Side-chain requirements of a nanobody directed at Lactobacillus acylphosphatase

The target is acylphosphatase from Lactobacillus, a small enzyme that hydrolyses acyl phosphates. The site considered here comprises one face of a helix, the glycine-rich loop leading into it, a second loop nearby and part of the C-terminal segment. All structures and outcomes below come from a structure prediction model rather than from measurement, and real binding may differ.

The target sequence is: METREIHVYGLVQGVGFRWCTQILAKKYFLKGWVKNESDGSVNILIQGKDYVLNKFIQELPAAQSPAARIDKIEQKQLTNVAPLTRFTVKY

The starting nanobody (VHH) sequence is: QLQLVESGGGLVQAGGSMRLSCAASGSPNVFGTGWHRQAPGKQRELVAAIINRINVYDDSVKGRFTISRDNTKNTVYLQMNSLKVEDTAVYYCARGTIRGGLAYEYWGQGTQVTVSS

In silico complex, binder last:
Amino acid sequence: METREIHVYGLVQGVGFRWCTQILAKKYFLKGWVKNESDGSVNILIQGKDYVLNKFIQELPAAQSPAARIDKIEQKQLTNVAPLTRFTVKY
Amino acid sequence: QLQLVESGGGLVQAGGSMRLSCAASGSPNVFGTGWHRQAPGKQRELVAAIINRINVYDDSVKGRFTISRDNTKNTVYLQMNSLKVEDTAVYYCARGTIRGGLAYEYWGQGTQVTVSS
């Protein structure tokens, strides 16, 4: 069980990004959350097996609406994060 | 403007079936459609969705609920089988559309589904 925090920059707010991200996470049975940040970025936390997290991140751009554009993705491995039971959208 | 009209909710016995419908007026660029539900005192949660030809379901409904779409009628359905008391909630239809390079989420008014034991 690995936990990653992912910050996504670009045209990612107001473009259906959080909803599409939730759908992709459910496709891969990942737990976590997604939320908008005040600087215009989107922050994602995902928990799962490392190779599944890699697939999720790889597919993330193609899973978005036509209005979204990802310019940069930053990843960070986290430790001491309690296991989550669902994937949620934070508003 | 896009208007969503939900129908098909009501009271049903546990183990029963029910079909919800979500008809839309207008011809928007739709990138996604889905059903959410909210039980009293709980957060609204995704039940099922179709986005980019991917159908997904919440684990609690997988194998019992089926989302489908009839593009000729501009309507999305949620077939609910083997209903349980915990499926009791207000069900909302949602659609994501693109206009002017932005995505908009449109929501129906909700339809009550009550499952009695």

Residues are numbered sequentially along each chain, not by an antibody scheme. Each candidate carries two substitutions in the binder and is compared with the parent sequence, the best design up to that point.

The first candidate changes A to W at position 94 and A to H at position 103, both in CDR3, and ranks lower than the starting sequence. Both substitutions replace a methyl group with a ring. The model places neither design reliably on the target, so contacts cannot explain the difference.

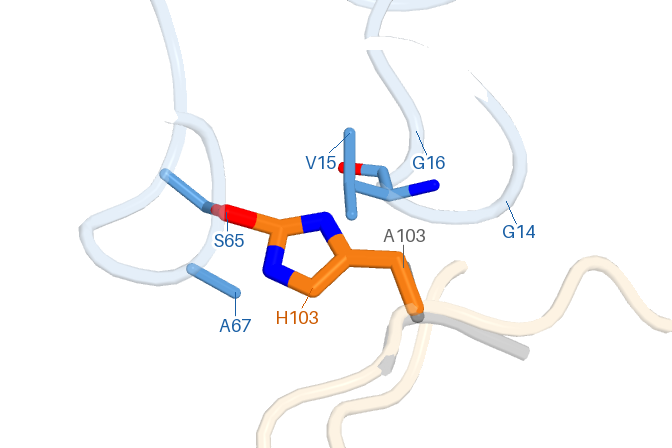
A to H at position 103 near target G14, V15, G16, S65 and A67, with the old side chain gray, the new one orange and target residues blue. Each close-up shows one of several predicted models, with close polar atoms joined by dashes; some don't hold up in repeat predictions, and the text doesn't count them.

Changing G to Y at position 32 in CDR1 and I to K at position 51 in CDR2 is predicted to strengthen binding. A defined pose emerges, in which binder Y32 lies against W19 and I23 of the target helix. Binder K51 rests on target C20 and I23 and forms a hydrogen bond to the backbone of A63. The ring plausibly covers hydrophobic surface that glycine cannot, while lysine offers a nonpolar stem ending in a hydrogen bond donor. Their contributions cannot be separated, and both enter the parent sequence.

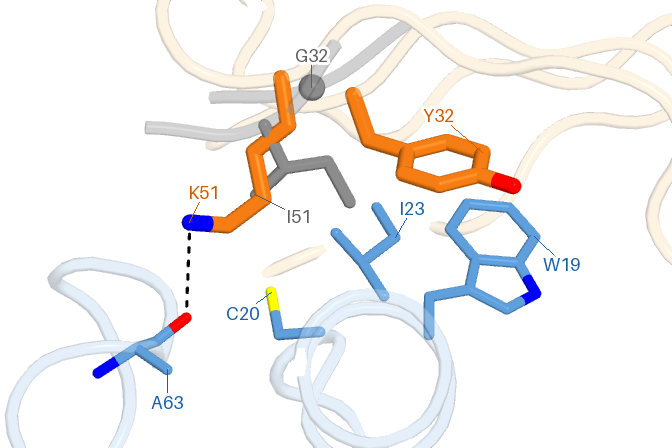
G to Y at position 32 and I to K at position 51, with target W19, C20, I23 and A63.

With G to W at position 96 and E to L at position 105, both in CDR3, the next candidate ranks far lower. In the parent, binder G96 grazes target W19, while binder E105 lies against that ring and forms a salt bridge with target R18. The candidate has no dependable pose. Leucine cannot pair with arginine, and tryptophan may be too large for the space beside W19.

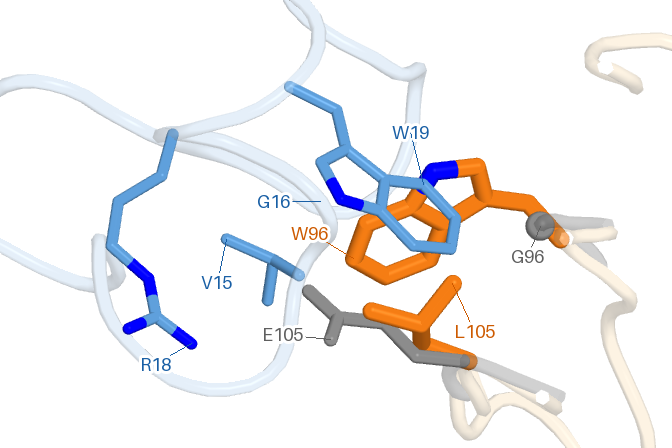
G to W at position 96 and E to L at position 105, overlaid on the parent pose with target V15, G16, R18 and W19.

A candidate combining D to L at position 58 in CDR2 with E to D at position 105 is far inferior by the score. Binder D58 and E105 form salt bridges with target K26 and R18 respectively, and once they are replaced the model no longer settles on a complex. Leucine removes one charge. Aspartate keeps the other but is a methylene shorter, and so may reach its partner less well.

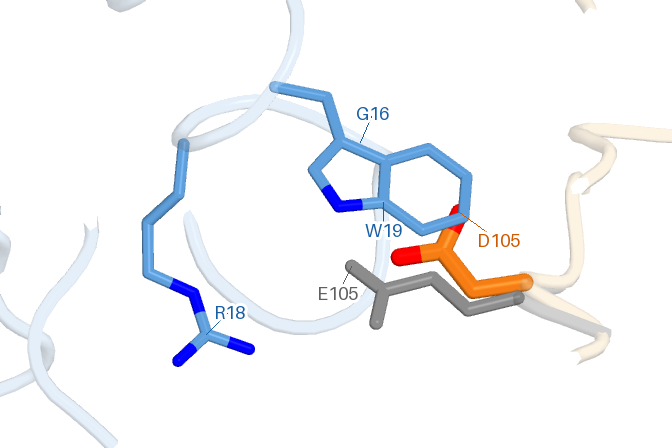
E to D at position 105, overlaid on the parent pose with target G16, R18 and W19.

Pairing G to W at position 96 with A to N at position 103 makes the nanobody much less likely to bind, by the model. Binder A103 sits against target V15 in the parent, a nonpolar contact that may suit an amide poorly. Both candidates containing W96 lack a reliable pose, which suggests crowding near target W19, although that substitution is never tested alone.

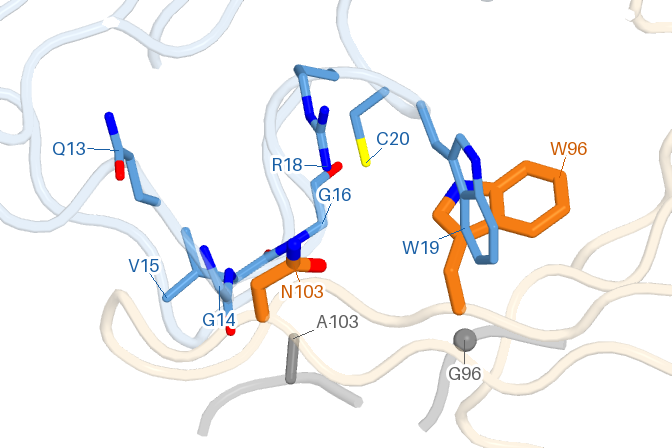
G to W at position 96 and A to N at position 103, overlaid on the parent pose near target V15, G16, R18 and W19.

Substituting F to V at position 31 in CDR1 and V to I at position 56 in CDR2 is predicted to weaken binding greatly. The ring of binder F31 spans target G16, C20 and S65, joining the helix to both loops, whereas binder V56 only brushes target I23 and K26. The new placement is uncertain, perhaps because valine is too short to fill the space the ring leaves.

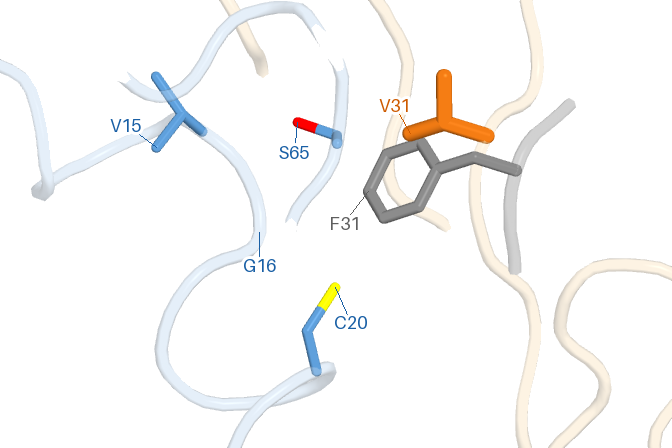
F to V at position 31, with target V15, G16, C20 and S65.

The CDR3 substitutions R to S at position 95 and G to S at position 96 give a candidate that ranks far lower. Both original residues make only marginal contact with target W19, so the contacts do little to explain why the pose is lost. A hydroxyl may be unwelcome beside the ring, or the loop may change shape.

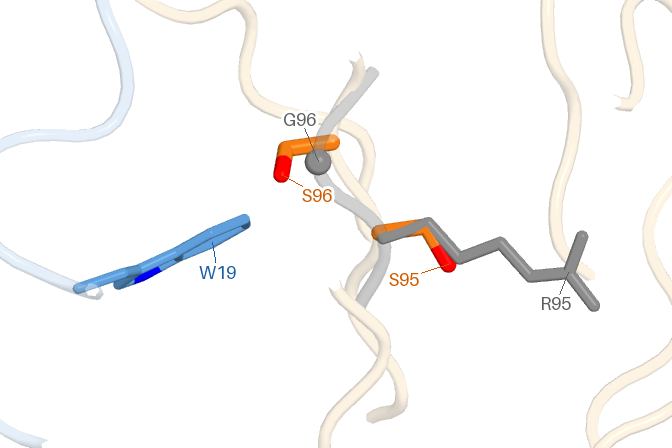
R to S at position 95 and G to S at position 96, overlaid on the parent pose with target W19.

Changing G to A at position 96 and I to L at position 98, again in CDR3, makes the nanobody much more likely to bind, by the model. Binder A96 now rests against target W19, which glycine scarcely reaches. Binder I98 contacts only target P66, whereas L98 extends across S65, P66 and A67. These modest nonpolar changes appear to improve the fit, and alanine may also stiffen the loop. The pair is carried forward in the parent sequence.

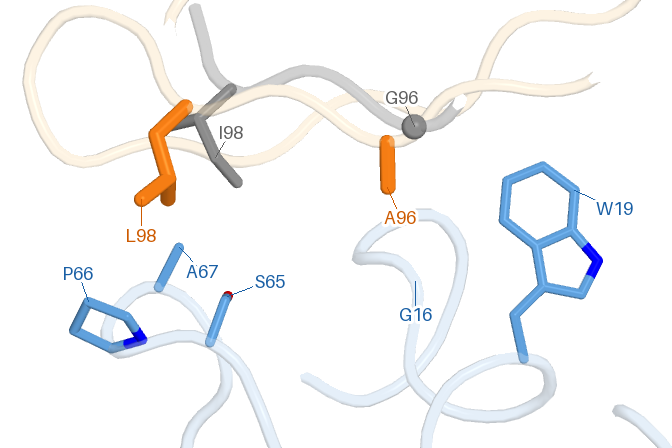
G to A at position 96 and I to L at position 98, with target G16, W19, S65, P66 and A67.

The candidate with I to A at position 54 in CDR2 and L to S at position 102 in CDR3 ranks higher than this parent. Position 54 has no persistent target contact in either form, and position 102 skims target A67 in both, so the contacts do not account for the gain. Trimming hydrophobic side chains that contribute little to the interface is one possible reason. Both substitutions join the parent sequence.

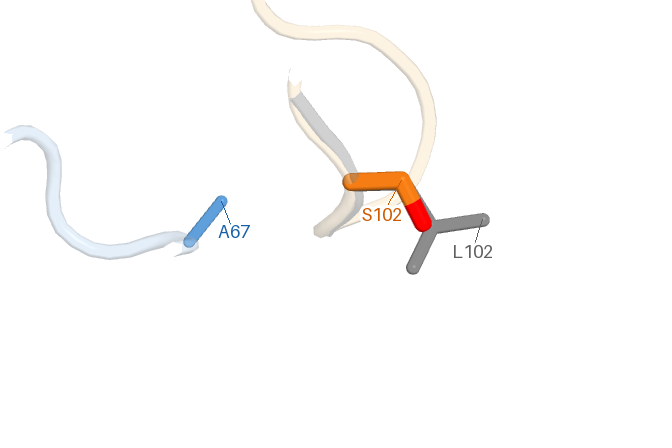
L to S at position 102, with target A67.

Introducing G to L at position 101 and E to I at position 105 in CDR3 is predicted to weaken binding sharply. Binder G101 has only a glancing contact with target A67. Binder E105, in the current parent, lies against target G14, G16 and W19, accepts hydrogen bonds from the backbone of V15 and G16, and pairs with R18. Isoleucine can make none of these polar interactions, a likely reason why no clear pose remains.

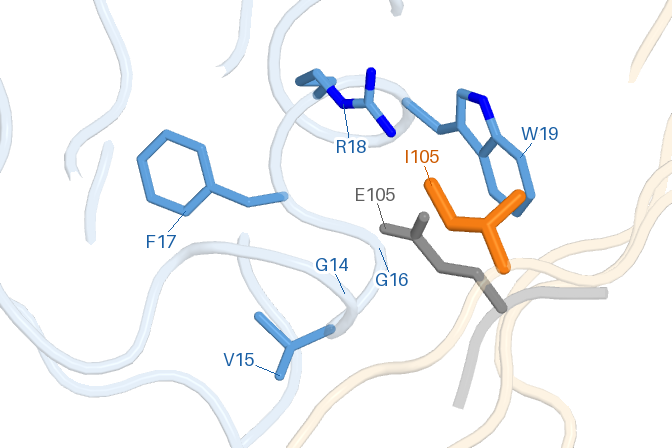
E to I at position 105, overlaid on the parent pose with target G14 through W19.

A candidate with F to L at position 31 and K to W at position 51 is markedly inferior by the score, and the model cannot place it with confidence. Leucine lacks the flat face that binder F31 presents to target G16, C20 and S65. Tryptophan is broad and rigid, and may be unable to follow the path of lysine past target C20 and I23 to the A63 backbone.

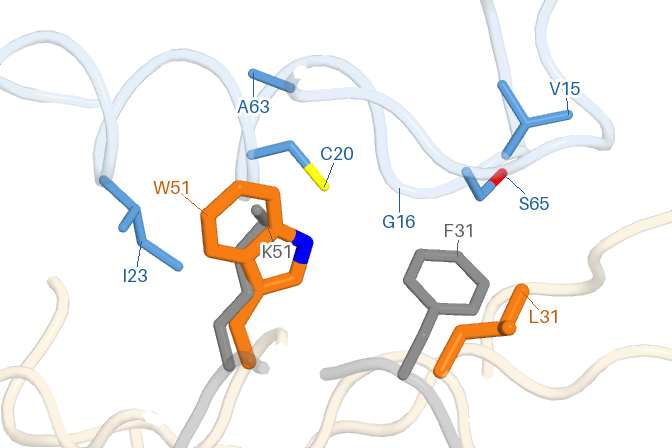
F to L at position 31 and K to W at position 51, with target G16, C20, I23, A63 and S65.

Combining Y to A at position 32 with K to S at position 51 yields a design that ranks far lower. In the parent, these binder residues together cover target W19, C20 and I23. The shorter side chains probably leave that surface uncovered and target A63 out of reach, consistent with the absence of a settled pose.

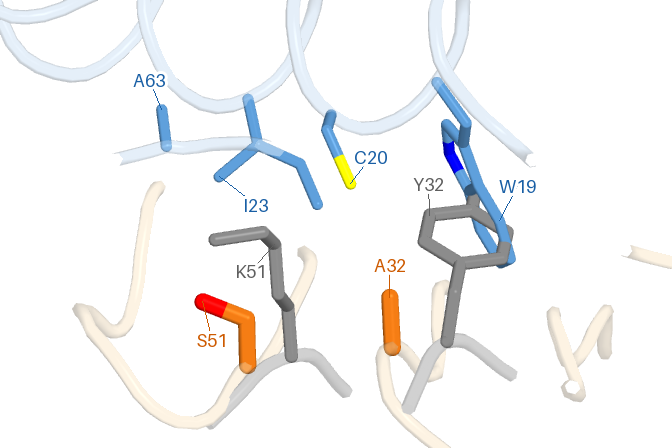
Y to A at position 32 and K to S at position 51, with target W19, C20, I23 and A63.

With K to I at position 51 and D to Y at position 58, the model finds binding much less likely and gives no reliable complex. The restored isoleucine cannot donate a side-chain hydrogen bond to target A63. Tyrosine removes the salt bridge of binder D58, whose partner in this parent is target R86. Either loss could matter, and retaining binder Y32 does not compensate.

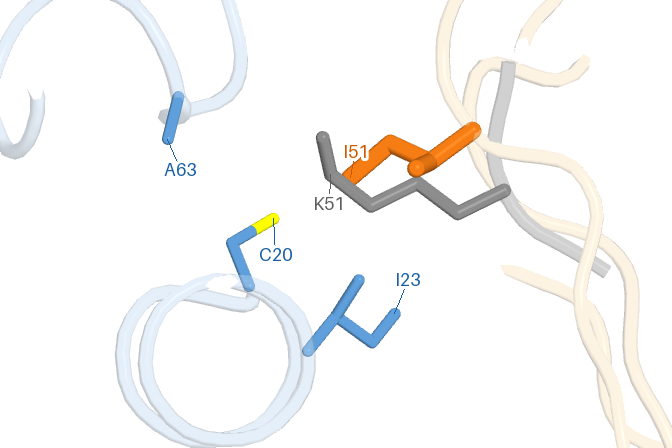
K to I at position 51, with target C20, I23 and A63.

The candidate carrying Y to G at position 32 and K to R at position 51 ranks far lower. It still docks, but in a shifted pose. Binder G32 hardly reaches target W19, while binder R51 keeps target I23, loses C20 and forms hydrogen bonds to the backbone of A63 and Q64. Binder F31 exchanges target G16 for W19, and binder A49 and V56 gain packing against target I23 and K27 respectively. Meanwhile, binder R44 leaves target Y91 and binder D58 loses target R86. The new contacts apparently do not make up for the missing ring and the displaced interface.

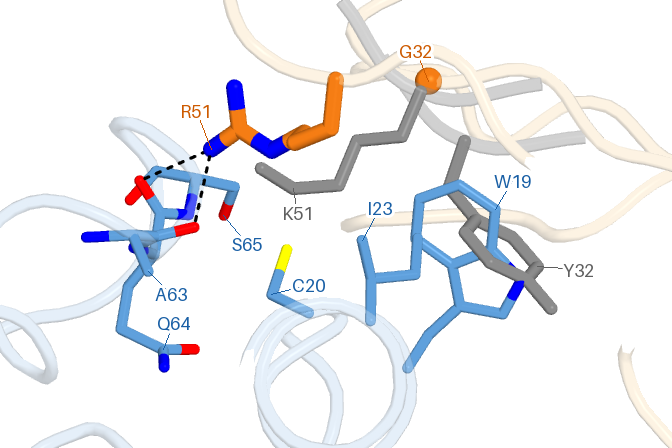
Y to G at position 32 and K to R at position 51, with target W19, C20, I23, A63, Q64 and S65.

A large weakening of binding is predicted for F to S at position 31 together with K to Y at position 51. Serine gives up the ring that meets target G16, C20 and S65, and tyrosine puts a stiff, neutral group where lysine reaches toward target A63. No firm pose is found, so an aromatic at position 51 does not seem to replace the one at 31.

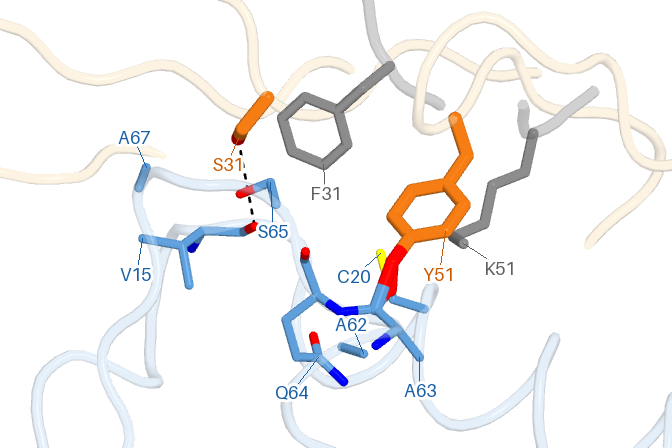
F to S at position 31 and K to Y at position 51, with target V15, C20, A63 and S65.

Changing Y to W at position 32 and G to D at position 101 produces a candidate that is far inferior by the score. Its placement is unresolved. Tryptophan remains aromatic but may not fit where tyrosine meets target W19 and I23. Alternatively, aspartate may disturb CDR3 near target A67 by adding charge and restricting the backbone.

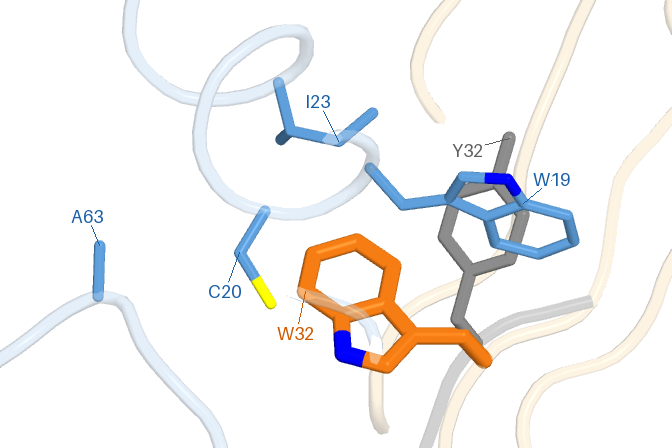
Y to W at position 32, with target W19, C20, I23 and A63.

The nanobody with Y to L at position 32 and K to V at position 51 is much less likely to bind, by the model. Both new residues are nonpolar, like the target patch of W19, C20 and I23, yet no convincing pose results. Hydrophobicity alone seems insufficient without the shape of tyrosine, the hydrogen bond from lysine to target A63, or both.

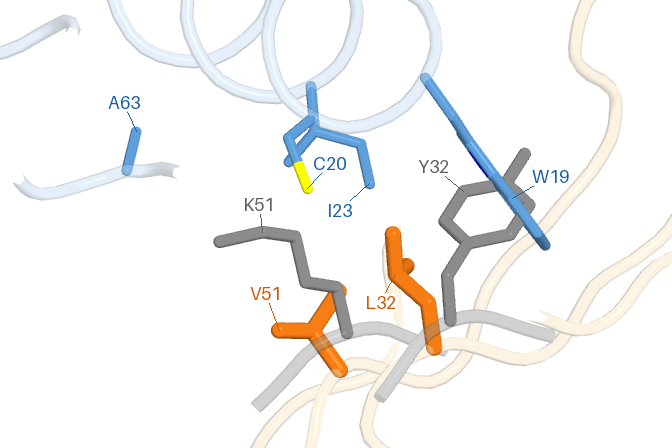
Y to L at position 32 and K to V at position 51, with target W19, C20, I23 and A63.

When Y to L at position 32 is paired with A to Y at position 49 in CDR2, the candidate ranks far lower and cannot be reliably positioned. The ring against target W19 and I23 is removed. Binder A49 is already within grazing distance of target I23, so a tyrosine there may crowd the helix.

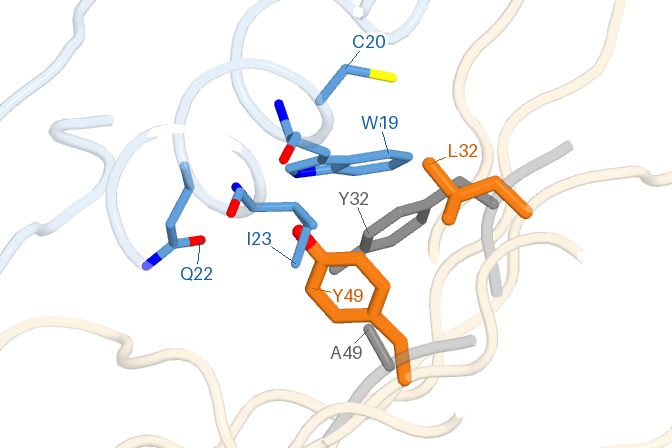
Y to L at position 32 and A to Y at position 49, overlaid on the parent pose with target W19, C20, Q22 and I23.

The best design overall therefore carries Y32, K51, A54, A96, L98 and S102. It ranks far higher than the starting nanobody, and its interface is predicted with confidence.

Its sequence is: QLQLVESGGGLVQAGGSMRLSCAASGSPNVFYTGWHRQAPGKQRELVAAIKNRANVYDDSVKGRFTISRDNTKNTVYLQMNSLKVEDTAVYYCARATLRGGSAYEYWGQGTQVTVSS

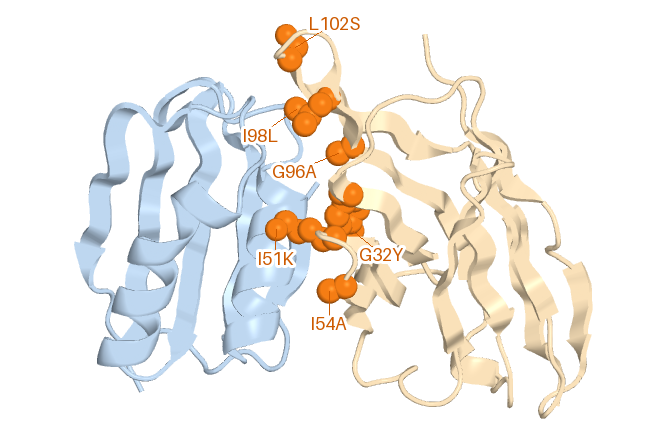
The whole final complex, with the target pale blue, the binder pale orange and side chains that differ from the start as orange spheres.

The predictions favor a binder that closely covers target W19, C20 and I23. Binder F31 and Y32 supply aromatic rings, A94 and A96 supply small nonpolar groups beside target W19, and framework W107 contacts both that residue and target Y91. At the margins, binder A103 meets target V15, binder L98 retains its contact with target P66, and binder L46 and V56 lie along the helix near target K26. The favored polar groups are a lysine at position 51 reaching the target A63 backbone, a glutamate at 105 engaging target R18 and the glycine-rich loop, and acidic residues at 45 and 58 facing target R86.

Because substitutions come in pairs, the preference at any one position remains an inference. Taken together, the predictions favor keeping F31, Y32, K51, D58 and E105, even over similar residues where these are tried, and avoiding large rings at positions 49, 94 and 96 or replacement of G101. Positions 54 and 102, which make little or no target contact, accept small side chains.